# Side-chain changes in a minibinder against Rotaria tropomodulin

A lone tyrosine was the only aromatic residue in the site on Rotaria tropomodulin examined here, a surface made of loops, strands and helices. The binder, an 85-residue helical protein, met it mainly through helices 2 and 3. All structures and binding effects below were computed, and none was measured.

Target sequence: MYGNKFKDQEAGFIADKLKTNEKIEPQIRNINEIPYTNPQLTQLIKSNINSTGVNFAGKNLNDQDMKIVANELLQVNKTLTRLDLYTNQIGDSGAQYLGEALKTNKSVTLLQLQTNQIGDSGAQYLADALKVNKVS

Starting binder sequence: SEEEVEEAAEKLVEEAKEKGIEILEEAKGDEEEINKRIDEVAEEMFEKAFEIAKNESFEVIRRLPLLLTIGLVELNIYLKKLRKQ

In each trial a script changed the parent, meaning the best design so far. Changed positions always belong to the binder.

## Helix 3 and an outlying loop

Trial 1 combined V to G at position 73 with I to M at position 77, and predicted binding went down sharply. In the parent's helix 3, V73 lay against target L113, I118 and A123, and I77 against target I118 and G119. The variant could not be placed reliably on the target. Glycine may have both removed hydrophobic packing and loosened the helix, but the changes were not tested separately.

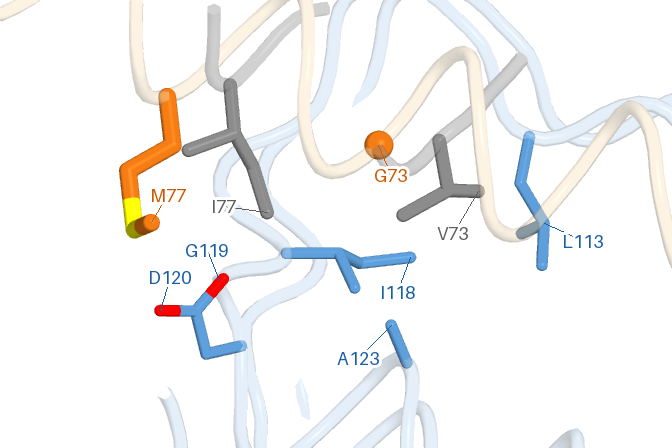
V to G at position 73 and I to M at position 77 near target L113, I118 and A123, with old side chains gray, new ones orange and target residues blue. Throughout, dashed lines are the polar contacts of just the one model drawn; the description keeps to bonds found in a majority of the models.

In trial 2, predicted affinity for N to A at position 76 was severely compromised. This helix 3 asparagine had only grazed target T115 and N116, yet the variant yielded no dependable model of the complex. Such light contacts did not explain so large a loss.

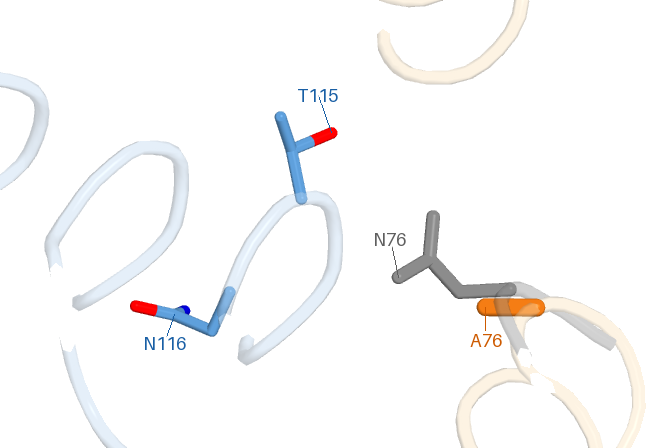
N to A at position 76, beside target T115 and N116.

Trial 3 introduced R to K at position 62; relative to the parent, computed binding deteriorated greatly. From helix 3, R62 had hydrogen-bonded to target N133 and to the backbone of target N105, K106 and V108, while resting on K106 and T109. With lysine, the binding geometry was uncertain. The charge was conserved, so a positive charge alone appeared insufficient here.

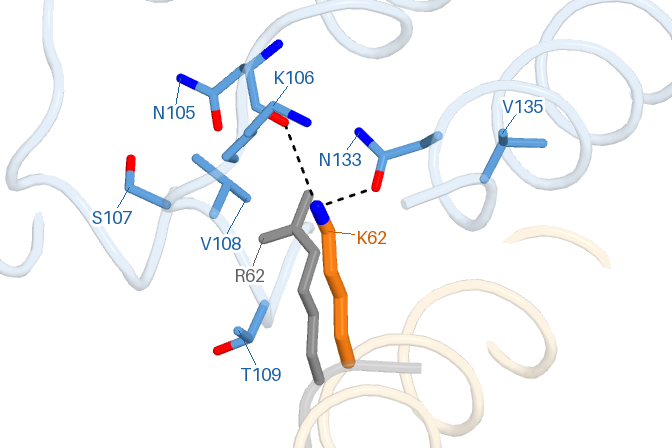
R to K at position 62, with target N105, K106, V108 and N133.

In the trial 4 variant, R to M at position 62 with L to K at position 67, modelled recognition of the target was far poorer. Binder M62 touched target T109 and V135 but made none of arginine's hydrogen bonds. Along the same helix, K67 leaned on target L130, which leucine had only brushed, and binder R63 gained contact with target V135. The lost bonds or a charge beside a hydrophobic residue could each have been costly.

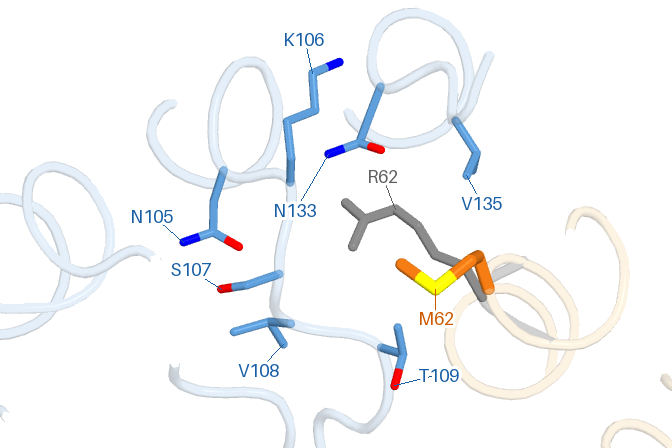
R to M at position 62, with target K106, T109 and V135.

Trial 5 changed K to P at position 28, and predicted binding went up. Neither residue at this loop position made lasting contact with the target, so the contacts offered no explanation. Proline restricts the backbone and may have steadied the loop leading into helix 2. This variant became the parent.

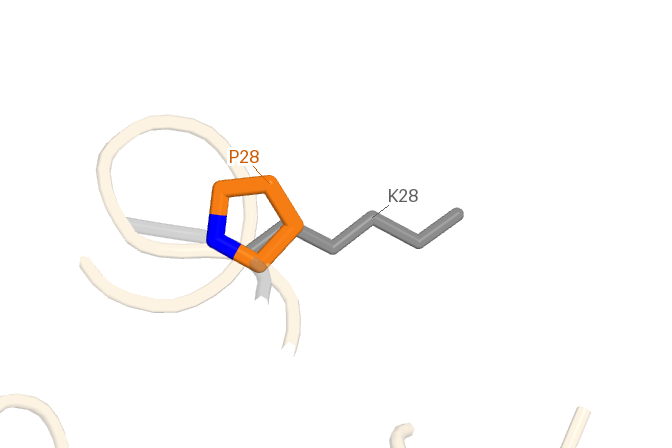
K to P at position 28, with no target residue close enough to be drawn.

In trial 6, expected affinity for L to M at position 66 was compromised. Methionine kept this helix 3 position against target T109 and L130 and also reached target L102. The extra reach brought no net benefit, perhaps because a flexible methionine costs more to hold still than a branched leucine.

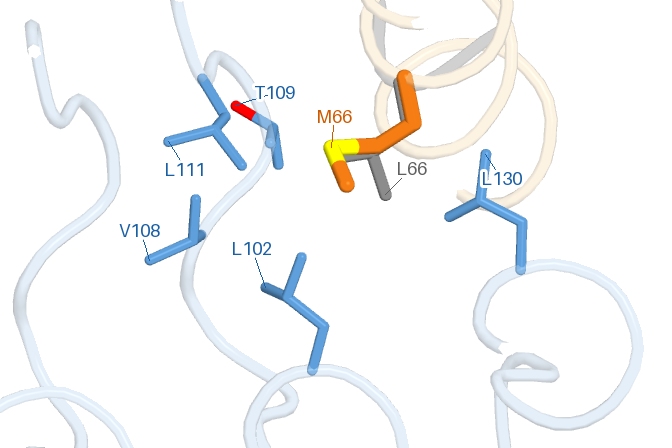
L to M at position 66, among target L102, T109 and L130.

## Helices 2 and 3 along the target's strands and loops

Trial 7 introduced A to M at position 42; against the parent, predicted binding deteriorated severely. The alanine, in helix 2, had rested its methyl group on target Q114. No trustworthy bound arrangement emerged for methionine, which suggested little room for a long side chain.

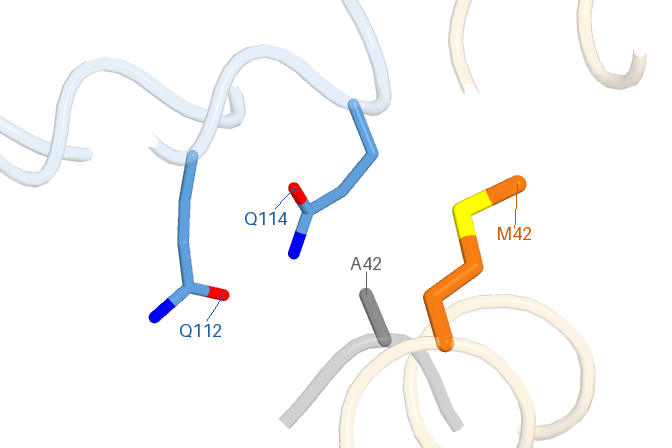
A to M at position 42, facing target Q112 and Q114.

In the trial 8 variant, F to Y at position 50 with T to A at position 69, computed recognition was much poorer. In helix 2, Y50 lost the contact that phenylalanine had made with target L110. In helix 3, T69 had packed against target L111 and L113 and hydrogen-bonded to the L111 backbone, whereas alanine, lacking a hydroxyl, scarcely reached L111. Either loss could have mattered, and a new contact between binder P65 and target T109 did not compensate.

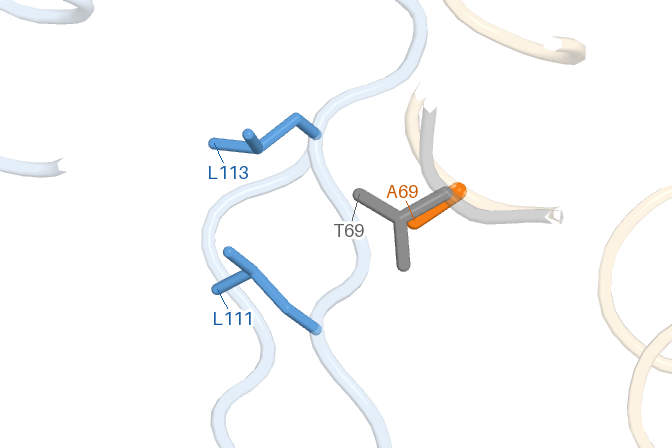
T to A at position 69, next to target L111 and L113.

Trial 9 paired F to R at position 58 with K to M at position 81, and modelled binding fell steeply. At opposite ends of helix 3, F58 had skimmed target V135 and K81 target D120; neither replacement held a contact. Binder V73 gained target A123, but binder I38 and D39 stopped packing against target T115, and D39 lost its hydrogen bond to target Q114. These distant effects suggested that the binder had shifted.

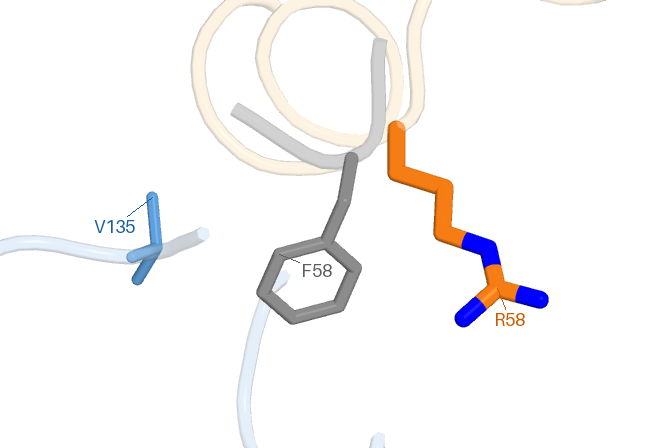
F to R at position 58, near target V135.

In trial 10, predicted affinity for K to P at position 80 was badly compromised. The lysine's hydrogen bond to the backbone of target N116 disappeared. Binder V73 gained target A123 and binder N76 engaged target Q114 and T115, while binder I38 and D39 lost their packing against T115. Proline lacks the backbone NH used in helical hydrogen bonding and may have distorted the end of helix 3.

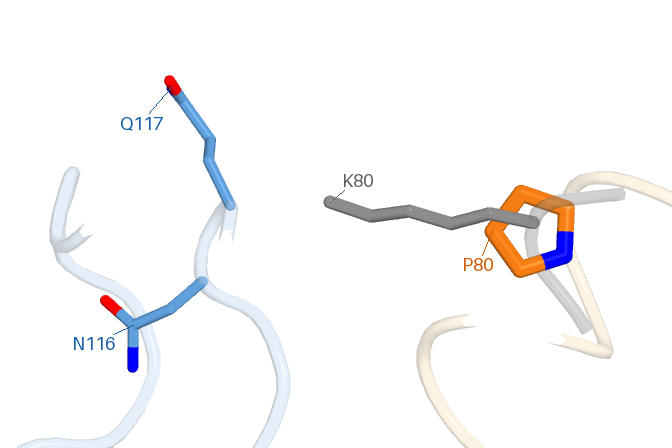
K to P at position 80, beside target N116 and Q117.

Trial 11 introduced E to D at both positions 43 and 59; relative to the parent, computed binding deteriorated greatly. In helix 2, E43 had formed a salt bridge with target R82 and a hydrogen bond with target Q112, but D43 merely grazed Q112. In helix 3, D59 kept only a trace of glutamate's contact with target V135. Binder I38 and D39 again lost packing against target T115, although binder E2 gained a salt bridge to target K134. Aspartate is one methylene shorter, so lost reach was a plausible cause.

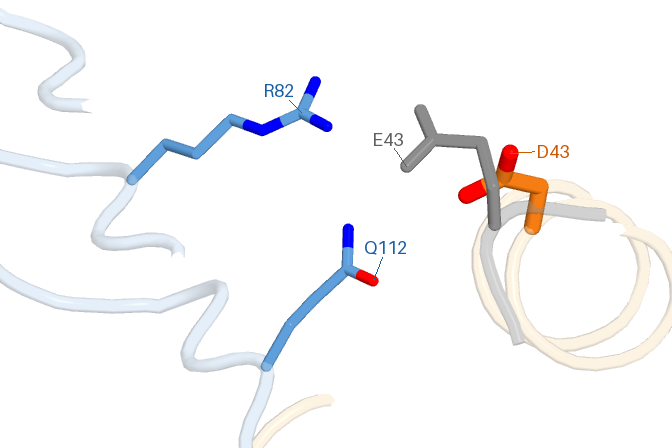
E to D at position 43, with target R82 and Q112.

In the trial 12 variant, E to G at position 59, predicted recognition was essentially intact. Glycine gave up the contact with target V135 and only brushed target S136, while binder F58 settled on target T109. The glutamate thus seemed dispensable, which pointed tentatively to position 43 as the difficulty in trial 11. The parent was retained.

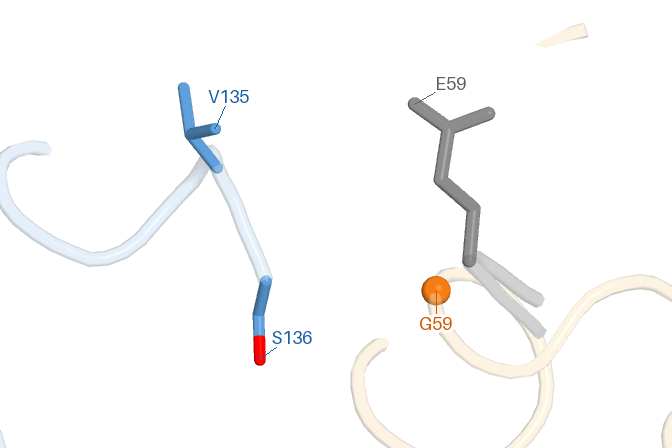
E to G at position 59, near target V135 and S136.

## The polar patch facing helix 2

Trial 13 changed D to N at position 39, and predicted binding rose. Like aspartate, this helix 2 asparagine lay against target Y86 and hydrogen-bonded to target T87, Q114 and T115, although its packing against T115 lapsed in this model. Binder E2 gained packing and a salt bridge with target K134. Among uncharged partners, an amide may have kept the hydrogen bonds without the cost of partly burying a charge. The change joined P28 in the new parent.

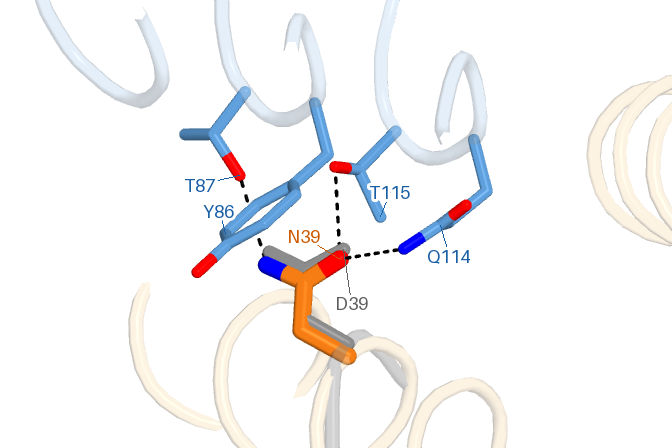
D to N at position 39, among target Y86, T87, Q114 and T115.

In trial 14, expected affinity for A to L at position 42 was heavily compromised. Alanine had fitted against target Q114, whereas the leucine variant found no well-defined position on the target. As with methionine, crowding was the likely reason.

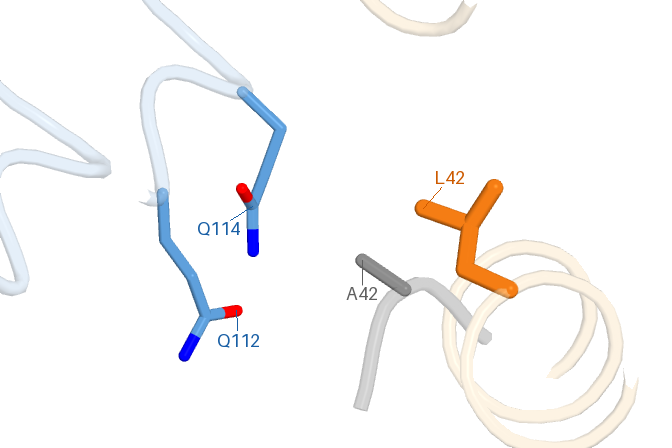
A to L at position 42, facing target Q112 and Q114.

Trial 15 introduced E to W at position 6 and A to S at position 42; compared with the parent, modelled binding deteriorated sharply. Binder E6, in helix 1, had held no steady contact, while A42 had touched target Q114. The new complex was too uncertain to interpret, and the effect of the bulky tryptophan could not be separated from that of serine's added hydroxyl.

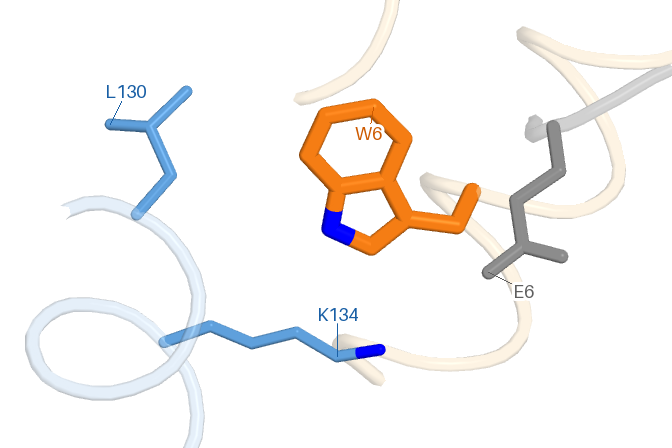
E to W at position 6, with the variant laid onto the parent's pose near target L130 and K134.

In the trial 16 variant, A to V at position 42, computed recognition was far poorer. Valine touched target Q112 as well as Q114. Binder R62 gained a hydrogen bond to the backbone of target K106 and binder V73 met target A123, but binder I38 left target T115. Even this modest enlargement may have disturbed the seating of helix 2, and valine also favors helices less than alanine does.

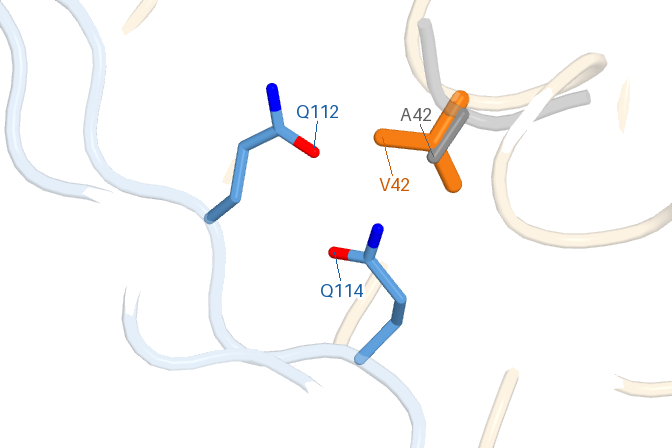
A to V at position 42, beside target Q112 and Q114.

## The central strand and its flanking loops

Trial 17 combined F to H at position 46 with P to G at position 65, and predicted binding went up. Local contacts did not explain the gain: H46 in helix 2 still covered target L110 and Q112, and G65 in helix 3 still only skimmed target T109. Elsewhere, binder F58 gained target S107 and T109, and binder E2 traded its salt bridge with target K134 for a hydrogen bond to the target V135 backbone. Binder F50 lost target L110, and binder R62 its bond to target N133. Removing a proline may have relaxed helix 3, or histidine may have better suited a partly polar surface. Neither change was isolated, and both passed into the parent.

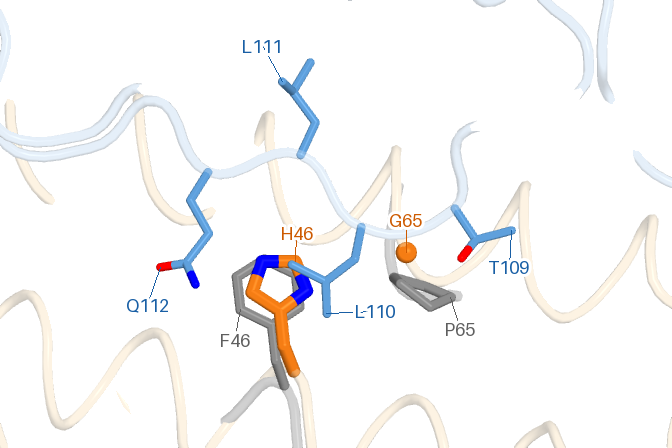
F to H at position 46 and P to G at position 65, along target T109, L110, L111 and Q112.

In trial 18, predicted affinity for R to F at position 62 was virtually unaltered. Arginine's hydrogen bonds to the backbone of target L102, N105 and V108 gave way to ring packing against target K106, V108, T109 and N133. Binder R63 and L67 gained packing against target L130, while binder E2 lost its contacts and F58 left target S107. A broad, flat group, which lysine and methionine lack, may be what this position needed, although those residues were tried in an earlier parent. Arginine was kept.

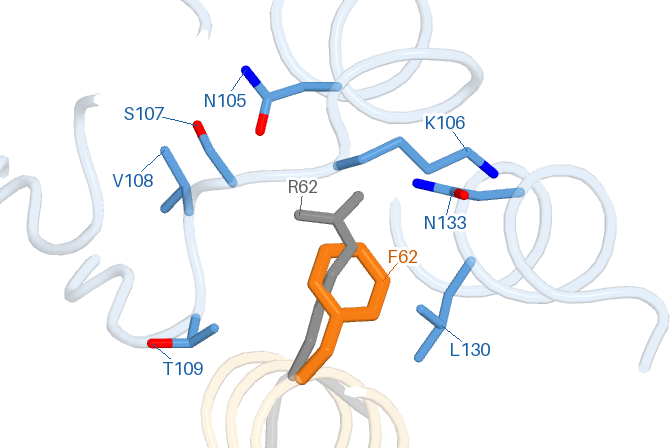
R to F at position 62, with target K106, V108, T109 and N133.

Trial 19 introduced N to Q at position 35 and K to Y at position 80; relative to the parent, computed binding persisted about unchanged. In helix 2, Q35 lay against target T115 as asparagine had, while Y80 lost the hydrogen bond to the target N116 backbone. That bond therefore looked dispensable, supporting helix distortion as the explanation for trial 10. Neither change was adopted.

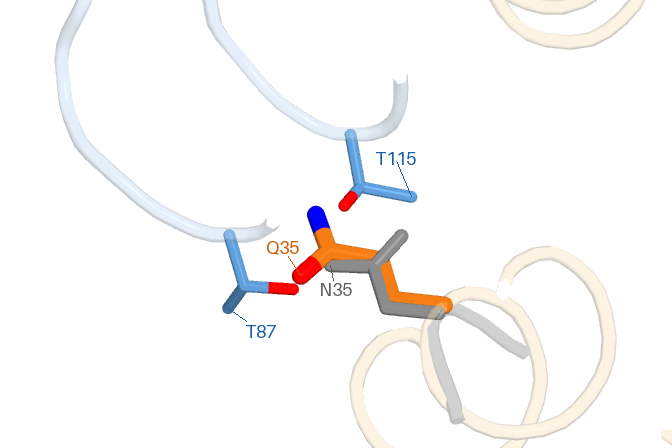
N to Q at position 35, near target T87 and T115.

## The interface as a whole

The best design came from trial 17 and carried P28, N39, H46 and G65. It was predicted to bind far better than the starting design, with a confidently modelled interface.

Final binder sequence: SEEEVEEAAEKLVEEAKEKGIEILEEAPGDEEEINKRINEVAEEMHEKAFEIAKNESFEVIRRLGLLLTIGLVELNIYLKKLRKQ

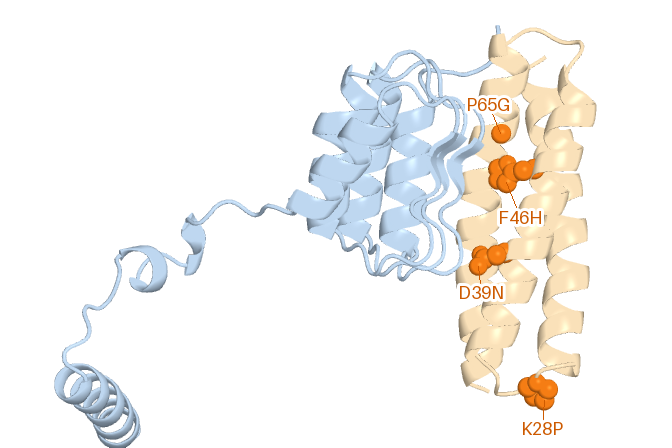
The whole final complex, with the target pale blue, the binder pale orange and side chains that differ from the start as orange spheres.

On binder helix 2, the predictions favored a close, largely polar fit: a neutral amide at position 39 beside target Y86, alanine at 42 against target Q114, and probably the full length of glutamate at 43 to reach target R82. Histidine at 46 was favored together with glycine at 65, as was proline in the loop at 28.

On binder helix 3, the favored designs laid L66, I70, V73 and I77 across the hydrophobic surface running from target L130 to I118, with binder T69 bonded to the target's strand backbone. Of these, only L66 was tested alone. The predictions also preferred asparagine to alanine at 76 and accepted arginine or phenylalanine at 62, while positions 35, 59 and 80 allowed some latitude.

The predictions argued against enlarging position 42, placing proline at 80, and assuming that a conservative change, such as lysine at 62 or methionine at 66, would be harmless.